Engineer: A patch of mostly nonpolar side chains offers few hydrogen-bond partners, so how does a binder get a specific grip on it?

Analyst: That is the problem this nanobody faces on its target, a xylose isomerase-like TIM barrel domain-containing protein from Haloferax sp. Atlit-12N. Every structure and binding effect we discuss is computed, not measured.

Engineer: The target sequence is: MDTVVLPYLDAAHFDSAEAVTETAALVESVAVPLKDAGFDFCYHNHDHELTSVSGEYETALDLLAAELETVDLELDVGWVQAAGHDPVTFLERHADHIDLVHAKDIVTATRTPVEAGTGDVDFKAIEVAVRDAGCSWAIYEHDSPSDPLDSLSHGAGFLSAWKKR

The starting nanobody, our first baseline, is: QVQLVESGGGLVQAGGSLRLSCAASGYISSIVSMGWYRQAPGKERELVAGIILMFGFAYYADSVKGRFTISRDNAKNTVYLQMNSLKPEDTAVYYCAALVYYRGIEYYWGQGTQVTVSS

Here is the predicted structure of the unmutated complex.
């Protein structure tokens, strides 16, 4: 079944616990017509959702994951790491809410997206966490590829070797 | 509290084109999606096309992919359905629909506009 990904919501959606709760409700409302049309629906994070909010959760993305009901996360491990958080720990904490893992790599020091396997993300640790959580594998992405055709070929080969069993 | 007004239906020869319009008014800030459904005599109402307003995602029934295009005019709170390469089996009453989220989920429907495709 085809999955629709909401790729971005701006920072105002995550500025407080109240804002996150409203965002969860809004995102769930978008899921209704999509599910009626036969799609699955996910929200894809960037780094700004890893901001602190008051309450029992460390970040706004943690709270969003806890409050979403029918919508899963497509967890972008690179942006989680760029935000100063451990994507393995995040994935383990929210496994029930993460259906897809977006295989993005970064050079952490510069927050620069790079080809999967060439940056600072520990994809071996991510692979173990994905397998243990039972998540599906996700779409390769390179935000700024130098050669899009070469980047797609590299990503496809990398994800093939990673494929969940 | 949302009103939908369709226009643009009519009679057209097979292979021809029509453009449907749906203008939304009322409490439009809570509209999540807008789209088009159709119902032929003796058949169930079926999805034709829709668009999620928040991020502009358009989706289509398989029977119309490549022939129909949904679009919106943000300034006028209006969605359009451009229907090309029309076939007799596209003959139906076409309904604009809006899904609204305000203290719950509710669908609003237009009155319908007839599209008739002659062979």
């Amino acid at each position: 079944m085809d999955t629709v990904v909401l790729p971005y919501l701006d920072a105002a959606h995550f500025d407080s616990a109240e804002a996150v709760t409203e965002t969860a409700a809004l995102v769930e409302s978008v899921a209704v017509p999509l599910k009626d049309a036969g799609f699955d629906f996910c929200y894809h994070n960037h780094d700004h959702e890893l901001t602190s909010v008051s309450g029992e959760y460390e970040t706004a993305l943690d709270l969003l994951a806890a409050e979403l009901e029918t919508v899963d996360l497509e967890l972008d491990v690179g942006w989680v790491q760029a935000a100063g958080h451990d994507p393995v720990t995040f994935l383990e904490r929210h496994a029930d809410h993460i259906d897809l893992v977006h295989a993005k790599d970064i050079v952490t020091a510069t927050r620069t997206p790079v080809e999967a396997g060439t940056g600072d993300v520990d994809f071996k640790a991510i692979e173990v966490a994905v397998r243990d959580a039972g998540c599906s594998w996700a779409i390769y992405e390179h935000d700024s590829p130098s050669d899009p055709l070469d980047s797609l070929s590299h990503g496809a080969g990398f994800l093939s070797a990673w494929k969940k069993r | 509290q949302v009103q939908l007004v369709e226009s643009g239906g009519g009679l057209v020869q097979a292979g021809g084109s029509l453009r449907l319009s749906c203008a939304a008014s009322g409490y439009i800030s809570s509209i999540v999606s807008m789209g088009w459904y159709r119902q032929a005599p003796g058949k169930e109402r079926e999805l034709v096309a829709g668009i999620i307003l928040m991020f502009g995602f358009a989706y289509y029934a398989d029977s119309v992919k490549g022939r129909f295009t949904i679009s919106r005019d943000n300034a006028k709170n209006t969605v359009y359905l451009q229907m090309n390469s029309l076939k007799p089996e596209d003959t139906a009453v076409y309904y604009c629909a809006a899904l609204v989220y305000y203290r719950g989920i509710e669908y609003y429907w237009g009155q319908g506009t007839q599209v008739t495709v002659s062979s």

Numbering is sequential along each chain, with no antibody scheme. Should I worry about the binder mutations I52M/F57I/I105H?

Analyst: Yes, binding is predicted to be far worse. In the baseline, CDR2's Ile52 touches target Val30, Pro33 and Leu34, its Phe57 touches target Val4 and Leu34, and CDR3's Ile105 meets target Val32. The variant has no reliable pose. Reshaping these nonpolar contacts may spoil the fit, but no single mutation can be blamed.

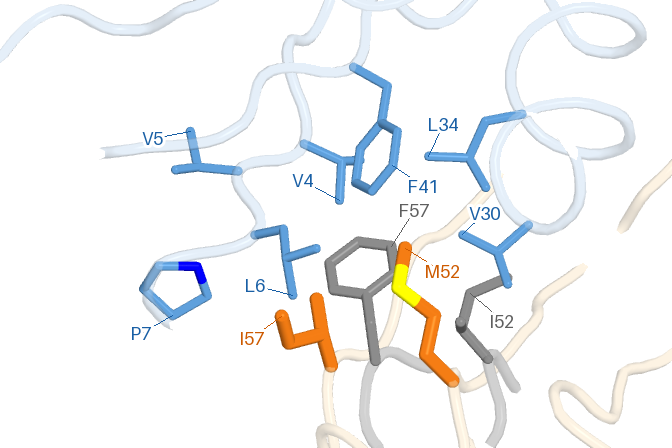
I52M and F57I near target Val4, Val30 and Leu34, with old side chains gray, new ones orange and target residues blue. In every panel, a dashed line is a polar contact in that particular model; a bond that most other predictions lack is treated as absent in the text.

Engineer: How does S33Y/I52K/F55S bind compared with the baseline?

Analyst: Far more weakly, by prediction, with no dependable placement. CDR1's Ser33 originally meets target Pro33, while CDR2's Phe55 lies against target Val4, Leu6 and Phe41. Losing that ring and putting a charge at 52 both seem ill suited to such greasy surroundings.

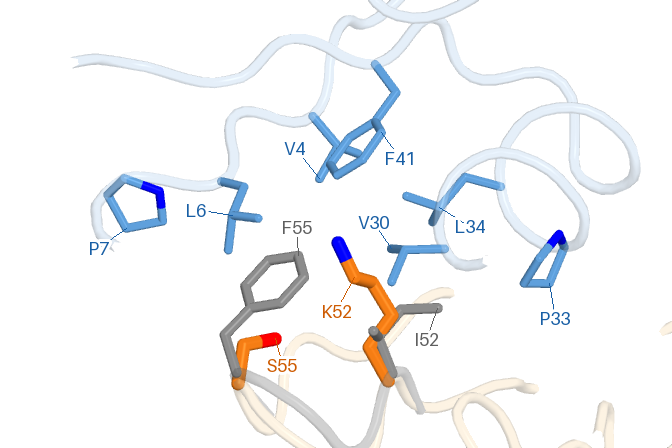
I52K and F55S laid onto the earlier pose, near target Leu6, Val30, Leu34 and Phe41.

Engineer: What is the expected effect of S33F/L99T/Y101H?

Analyst: Much weaker binding is expected. In the baseline's CDR3, Leu99 touches target Val32 and Pro33, and Tyr101 touches target Ala25 and Ser29. The variant's pose is uncertain, so I cannot separate added bulk at 33 from greater polarity in CDR3.

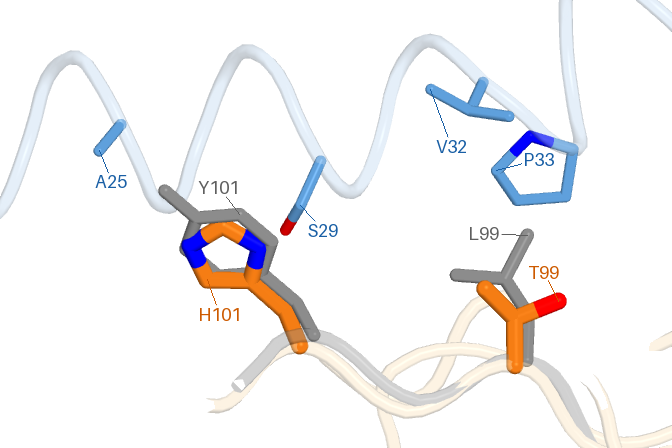
Y101H and L99T laid onto the earlier pose, near target Ala25, Ser29, Val32 and Pro33.

Engineer: Is L99V/I105P an improvement?

Analyst: Yes, a predicted improvement, and it becomes the baseline. The shorter Val99 gives up target Val32 but keeps Pro33. Pro105 retains the contact with target Val32 and adds Ser29. Proline may also stiffen CDR3 against this helix, though the credit belongs to the pair.

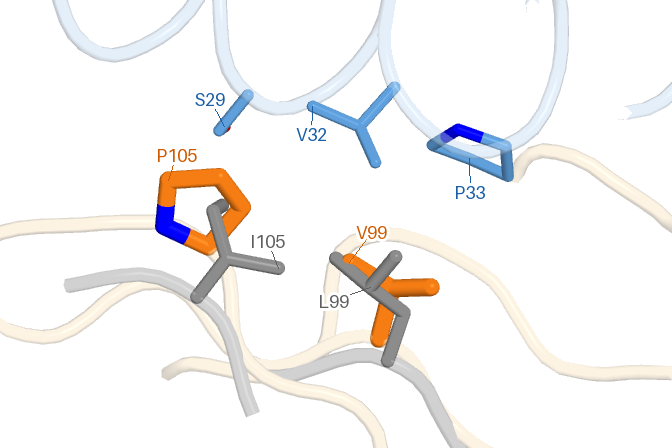
L99V and I105P beside target Ser29, Val32 and Pro33.

Engineer: How does A58R change affinity?

Analyst: It probably raises it, the prediction says, so Arg58 is carried forward. Neither alanine nor arginine at this CDR2 position makes lasting contact with the target, so the contacts do not explain the gain.

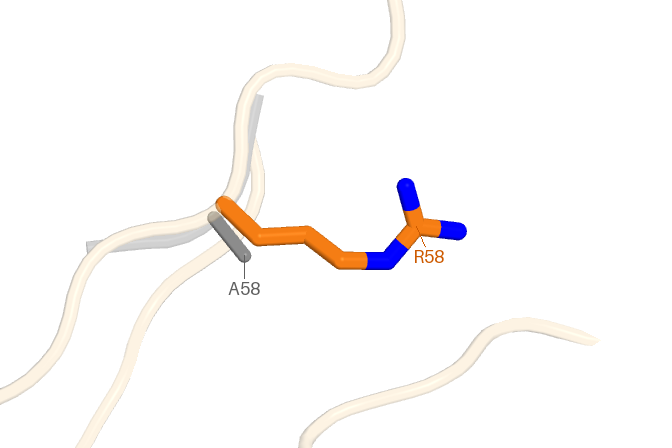
A58R, with no target residue close enough to be drawn.

Engineer: Should I worry about L53V/Y101N/P105Y?

Analyst: No, predicted binding is about the same, and the baseline stays. CDR2 position 53 makes no persistent target contact either way. Asn101 touches target Ser29 as tyrosine does, while Tyr105 keeps target Val32 but loses Ser29. Small gains and losses could be cancelling.

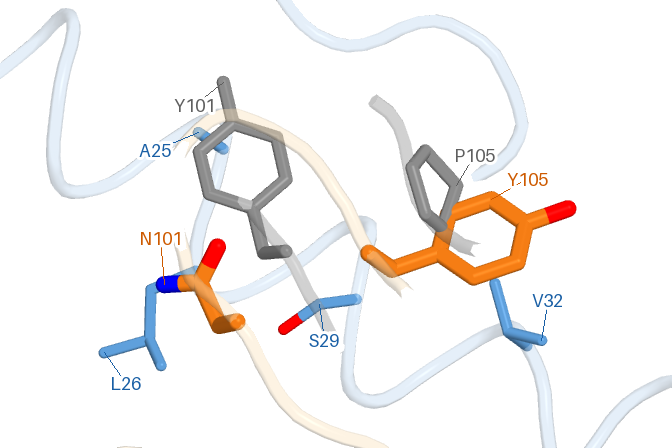
Y101N and P105Y near target Ala25, Ser29 and Val32.

Engineer: How does F55L/F57Y compare with the baseline?

Analyst: It is modelled to bind more weakly, so it is dropped. Leu55 keeps target Leu6 but loses Val4. Tyr57 keeps target Val4 but loses the Leu34 and Phe39 contacts that phenylalanine has in this baseline. Binder Met54 also leaves target Leu6, and binder Pro105 leaves target Ser29. A smaller side chain and an added hydroxyl apparently loosen the nonpolar cluster.

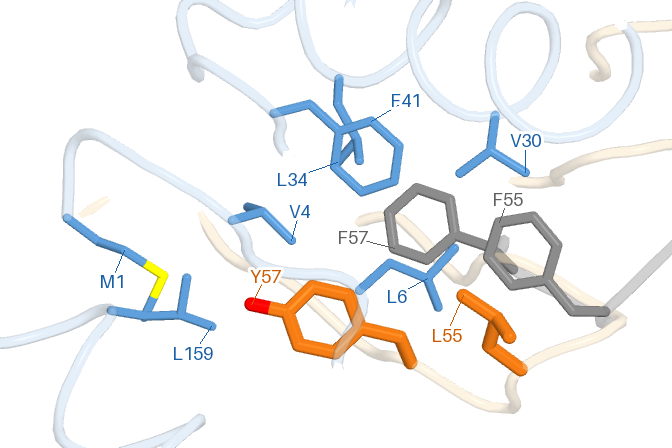
F55L and F57Y among target Val4, Leu6, Leu34 and Phe41.

Engineer: What should I expect from I28T/L53I/Y101N?

Analyst: Stronger predicted binding, making this the new baseline. Positions 28, in CDR1, and 53 have no regular target contact before or after, and Asn101 preserves the contact with target Ser29. A small polar residue plausibly suits that serine, but Y101N also appears in the earlier neutral trial, and the contacts leave the gain unexplained.

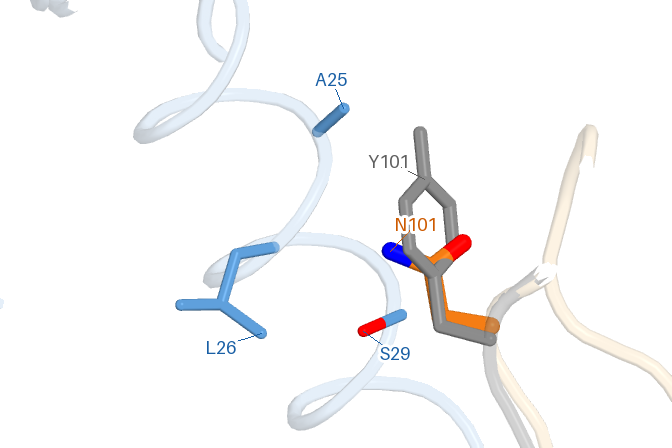
Y101N beside target Ala25, Leu26 and Ser29.

Engineer: Is S33Y alone an improvement?

Analyst: No, it is predicted to be roughly equal and is not kept. Tyr33 touches target Pro33 as serine does. Elsewhere, binder Tyr59 gains a hydrogen bond to the backbone of target Pro33, Asn101 reaches target Leu26, and binder Tyr107 reaches target Val32, with no net benefit. This tolerance suggests that I52K and F55S drive the earlier loss with S33Y, although the baseline differs.

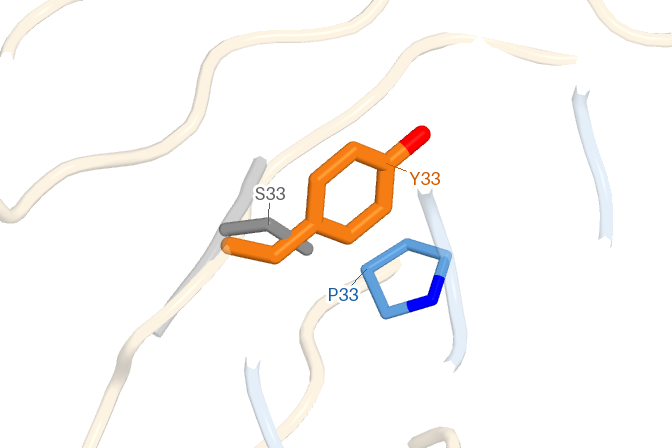
S33Y beside target Pro33.

Engineer: How does Y59F/Y107F change affinity?

Analyst: It probably lowers it greatly, and the prediction gives no trustworthy pose. In the baseline, CDR2's Tyr59 rests against target Leu34, Ala37 and Phe39, and CDR3's Tyr107 hydrogen-bonds to target Asp36. Both mutations remove only a hydroxyl. The Asp36 bond is the obvious suspect, but neither change is isolated.

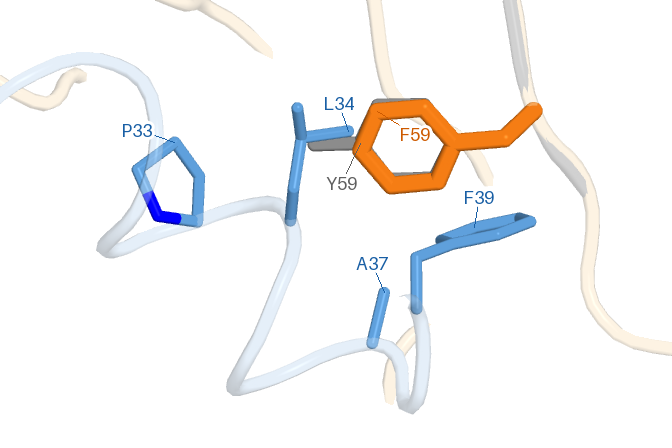
Y59F laid onto the earlier pose, near target Leu34, Ala37 and Phe39.

Engineer: Should I worry about T28I/I53V/V99N?

Analyst: Yes, binding is predicted to worsen sharply. Positions 28 and 53 still make no sustained target contact, and Asn99 touches target Pro33 as valine does. An amide against that nonpolar ring may lose water without gaining a partner. However, the trial also alters two positions from the last gain, so the cause is uncertain.

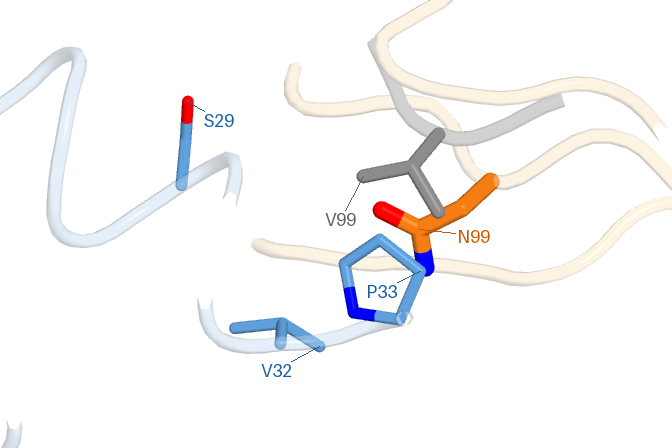
V99N near target Ser29, Val32 and Pro33.

Engineer: How does F57L bind compared with the baseline?

Analyst: More weakly, in the model. Phe57 spans target Val4, Leu34 and Phe39, whereas leucine reaches only Val4. Binder Met54 also loses target Leu6, and binder Phe55 loses target Val4. Being hydrophobic seems insufficient here: the ring's shape probably bridges the patch and supports its neighbours.

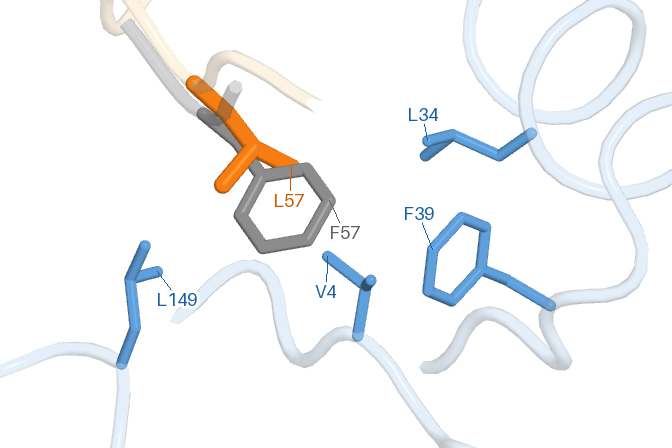
F57L among target Val4, Leu34 and Phe39.

Engineer: What is the expected effect of S33K?

Analyst: A large predicted drop in binding. Serine sits against target Pro33, but with lysine no convincing pose emerges. Since tyrosine is tolerated, size alone is an unlikely cause. Burying a charge beside the proline is more plausible.

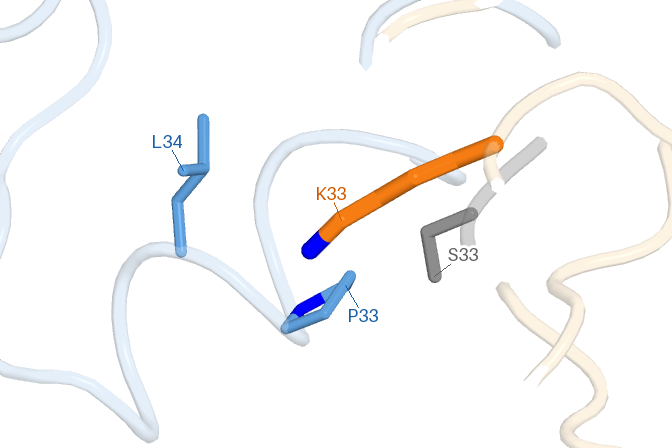
S33K near target Pro33 and Leu34.

Engineer: Is F55P an improvement?

Analyst: No, a predicted step backward. Phe55 touches target Val4, Leu6 and Phe41, while proline holds no contact. Binder Met54 loses target Leu6 and Leu26, and a new contact between binder Tyr107 and target Val32 does not compensate. Proline probably lacks the reach and may distort the loop.

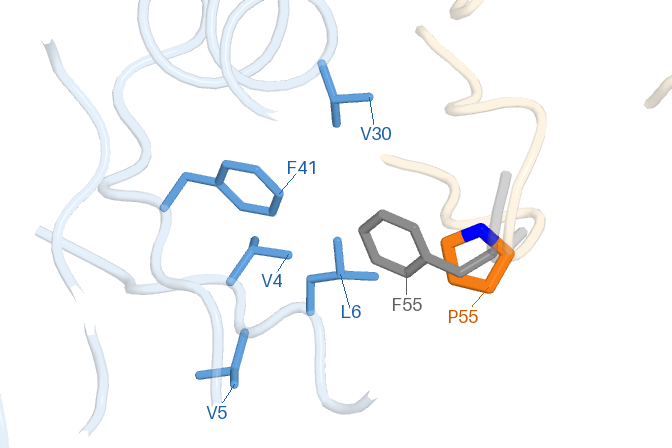
F55P near target Val4, Leu6 and Phe41.

Engineer: How does I52W/F55Y/Y59K change affinity?

Analyst: It is predicted to fall steeply, with no credible pose. Ile52 normally fits against target Val30 and Leu34, where tryptophan may be too large. The other mutations bring a hydroxyl and a charge to the nonpolar surfaces that Phe55 and Tyr59 cover. Any of the three could contribute.

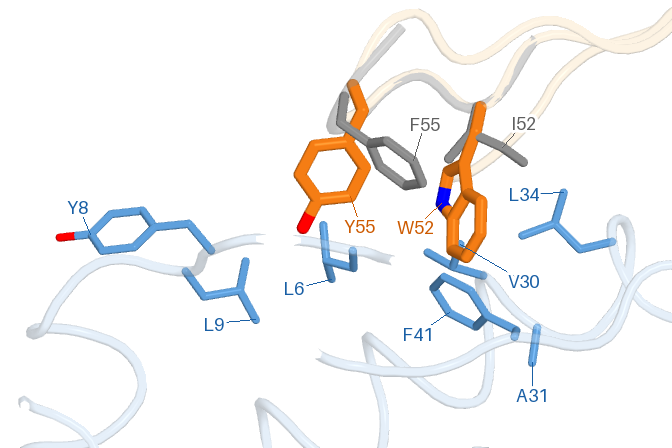
F55Y and I52W laid onto the earlier pose, near target Leu6, Val30, Leu34 and Phe41.

Engineer: Which design is best overall?

Analyst: The one carrying I28T/L53I/A58R/L99V/Y101N/I105P. It is predicted to bind far better than the start, with a confidently modelled interface.

Its sequence is: QVQLVESGGGLVQAGGSLRLSCAASGYTSSIVSMGWYRQAPGKERELVAGIIIMFGFRYYADSVKGRFTISRDNAKNTVYLQMNSLKPEDTAVYYCAAVVNYRGPEYYWGQGTQVTVSS

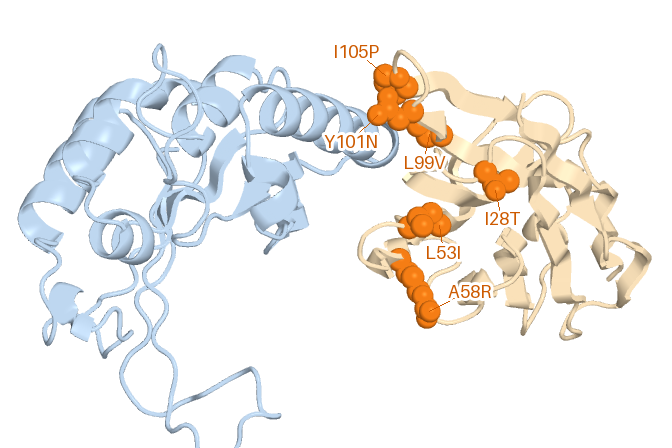
The final complex, with the target pale blue, the binder pale orange and side chains that differ from the start as orange spheres.

Engineer: So what does this target want from a binder?

Analyst: The predictions favor a nonpolar CDR2 core: Ile52 against target Val30 and Leu34, Met54 against target Leu6 and Leu26, and phenylalanines at 55 and 57 covering target Val4, Leu6, Leu34, Phe39 and Phe41. Single mutations support both rings most directly.

Along the target helix, they favor compact Val99 and Pro105, accept Asn101 beside target Ser29, and allow serine or tyrosine at 33. They also favor keeping Tyr59 and Tyr107 with their hydroxyls, the latter bonding to target Asp36. Thr28, Ile53 and Arg58 accompany gains without steady target contact.

They disfavor lysine at 33 and smaller side chains at 55 or 57. On evidence from combined mutations only, they also argue against charge or bulk at 52, charge at 59 and polar residues at 99.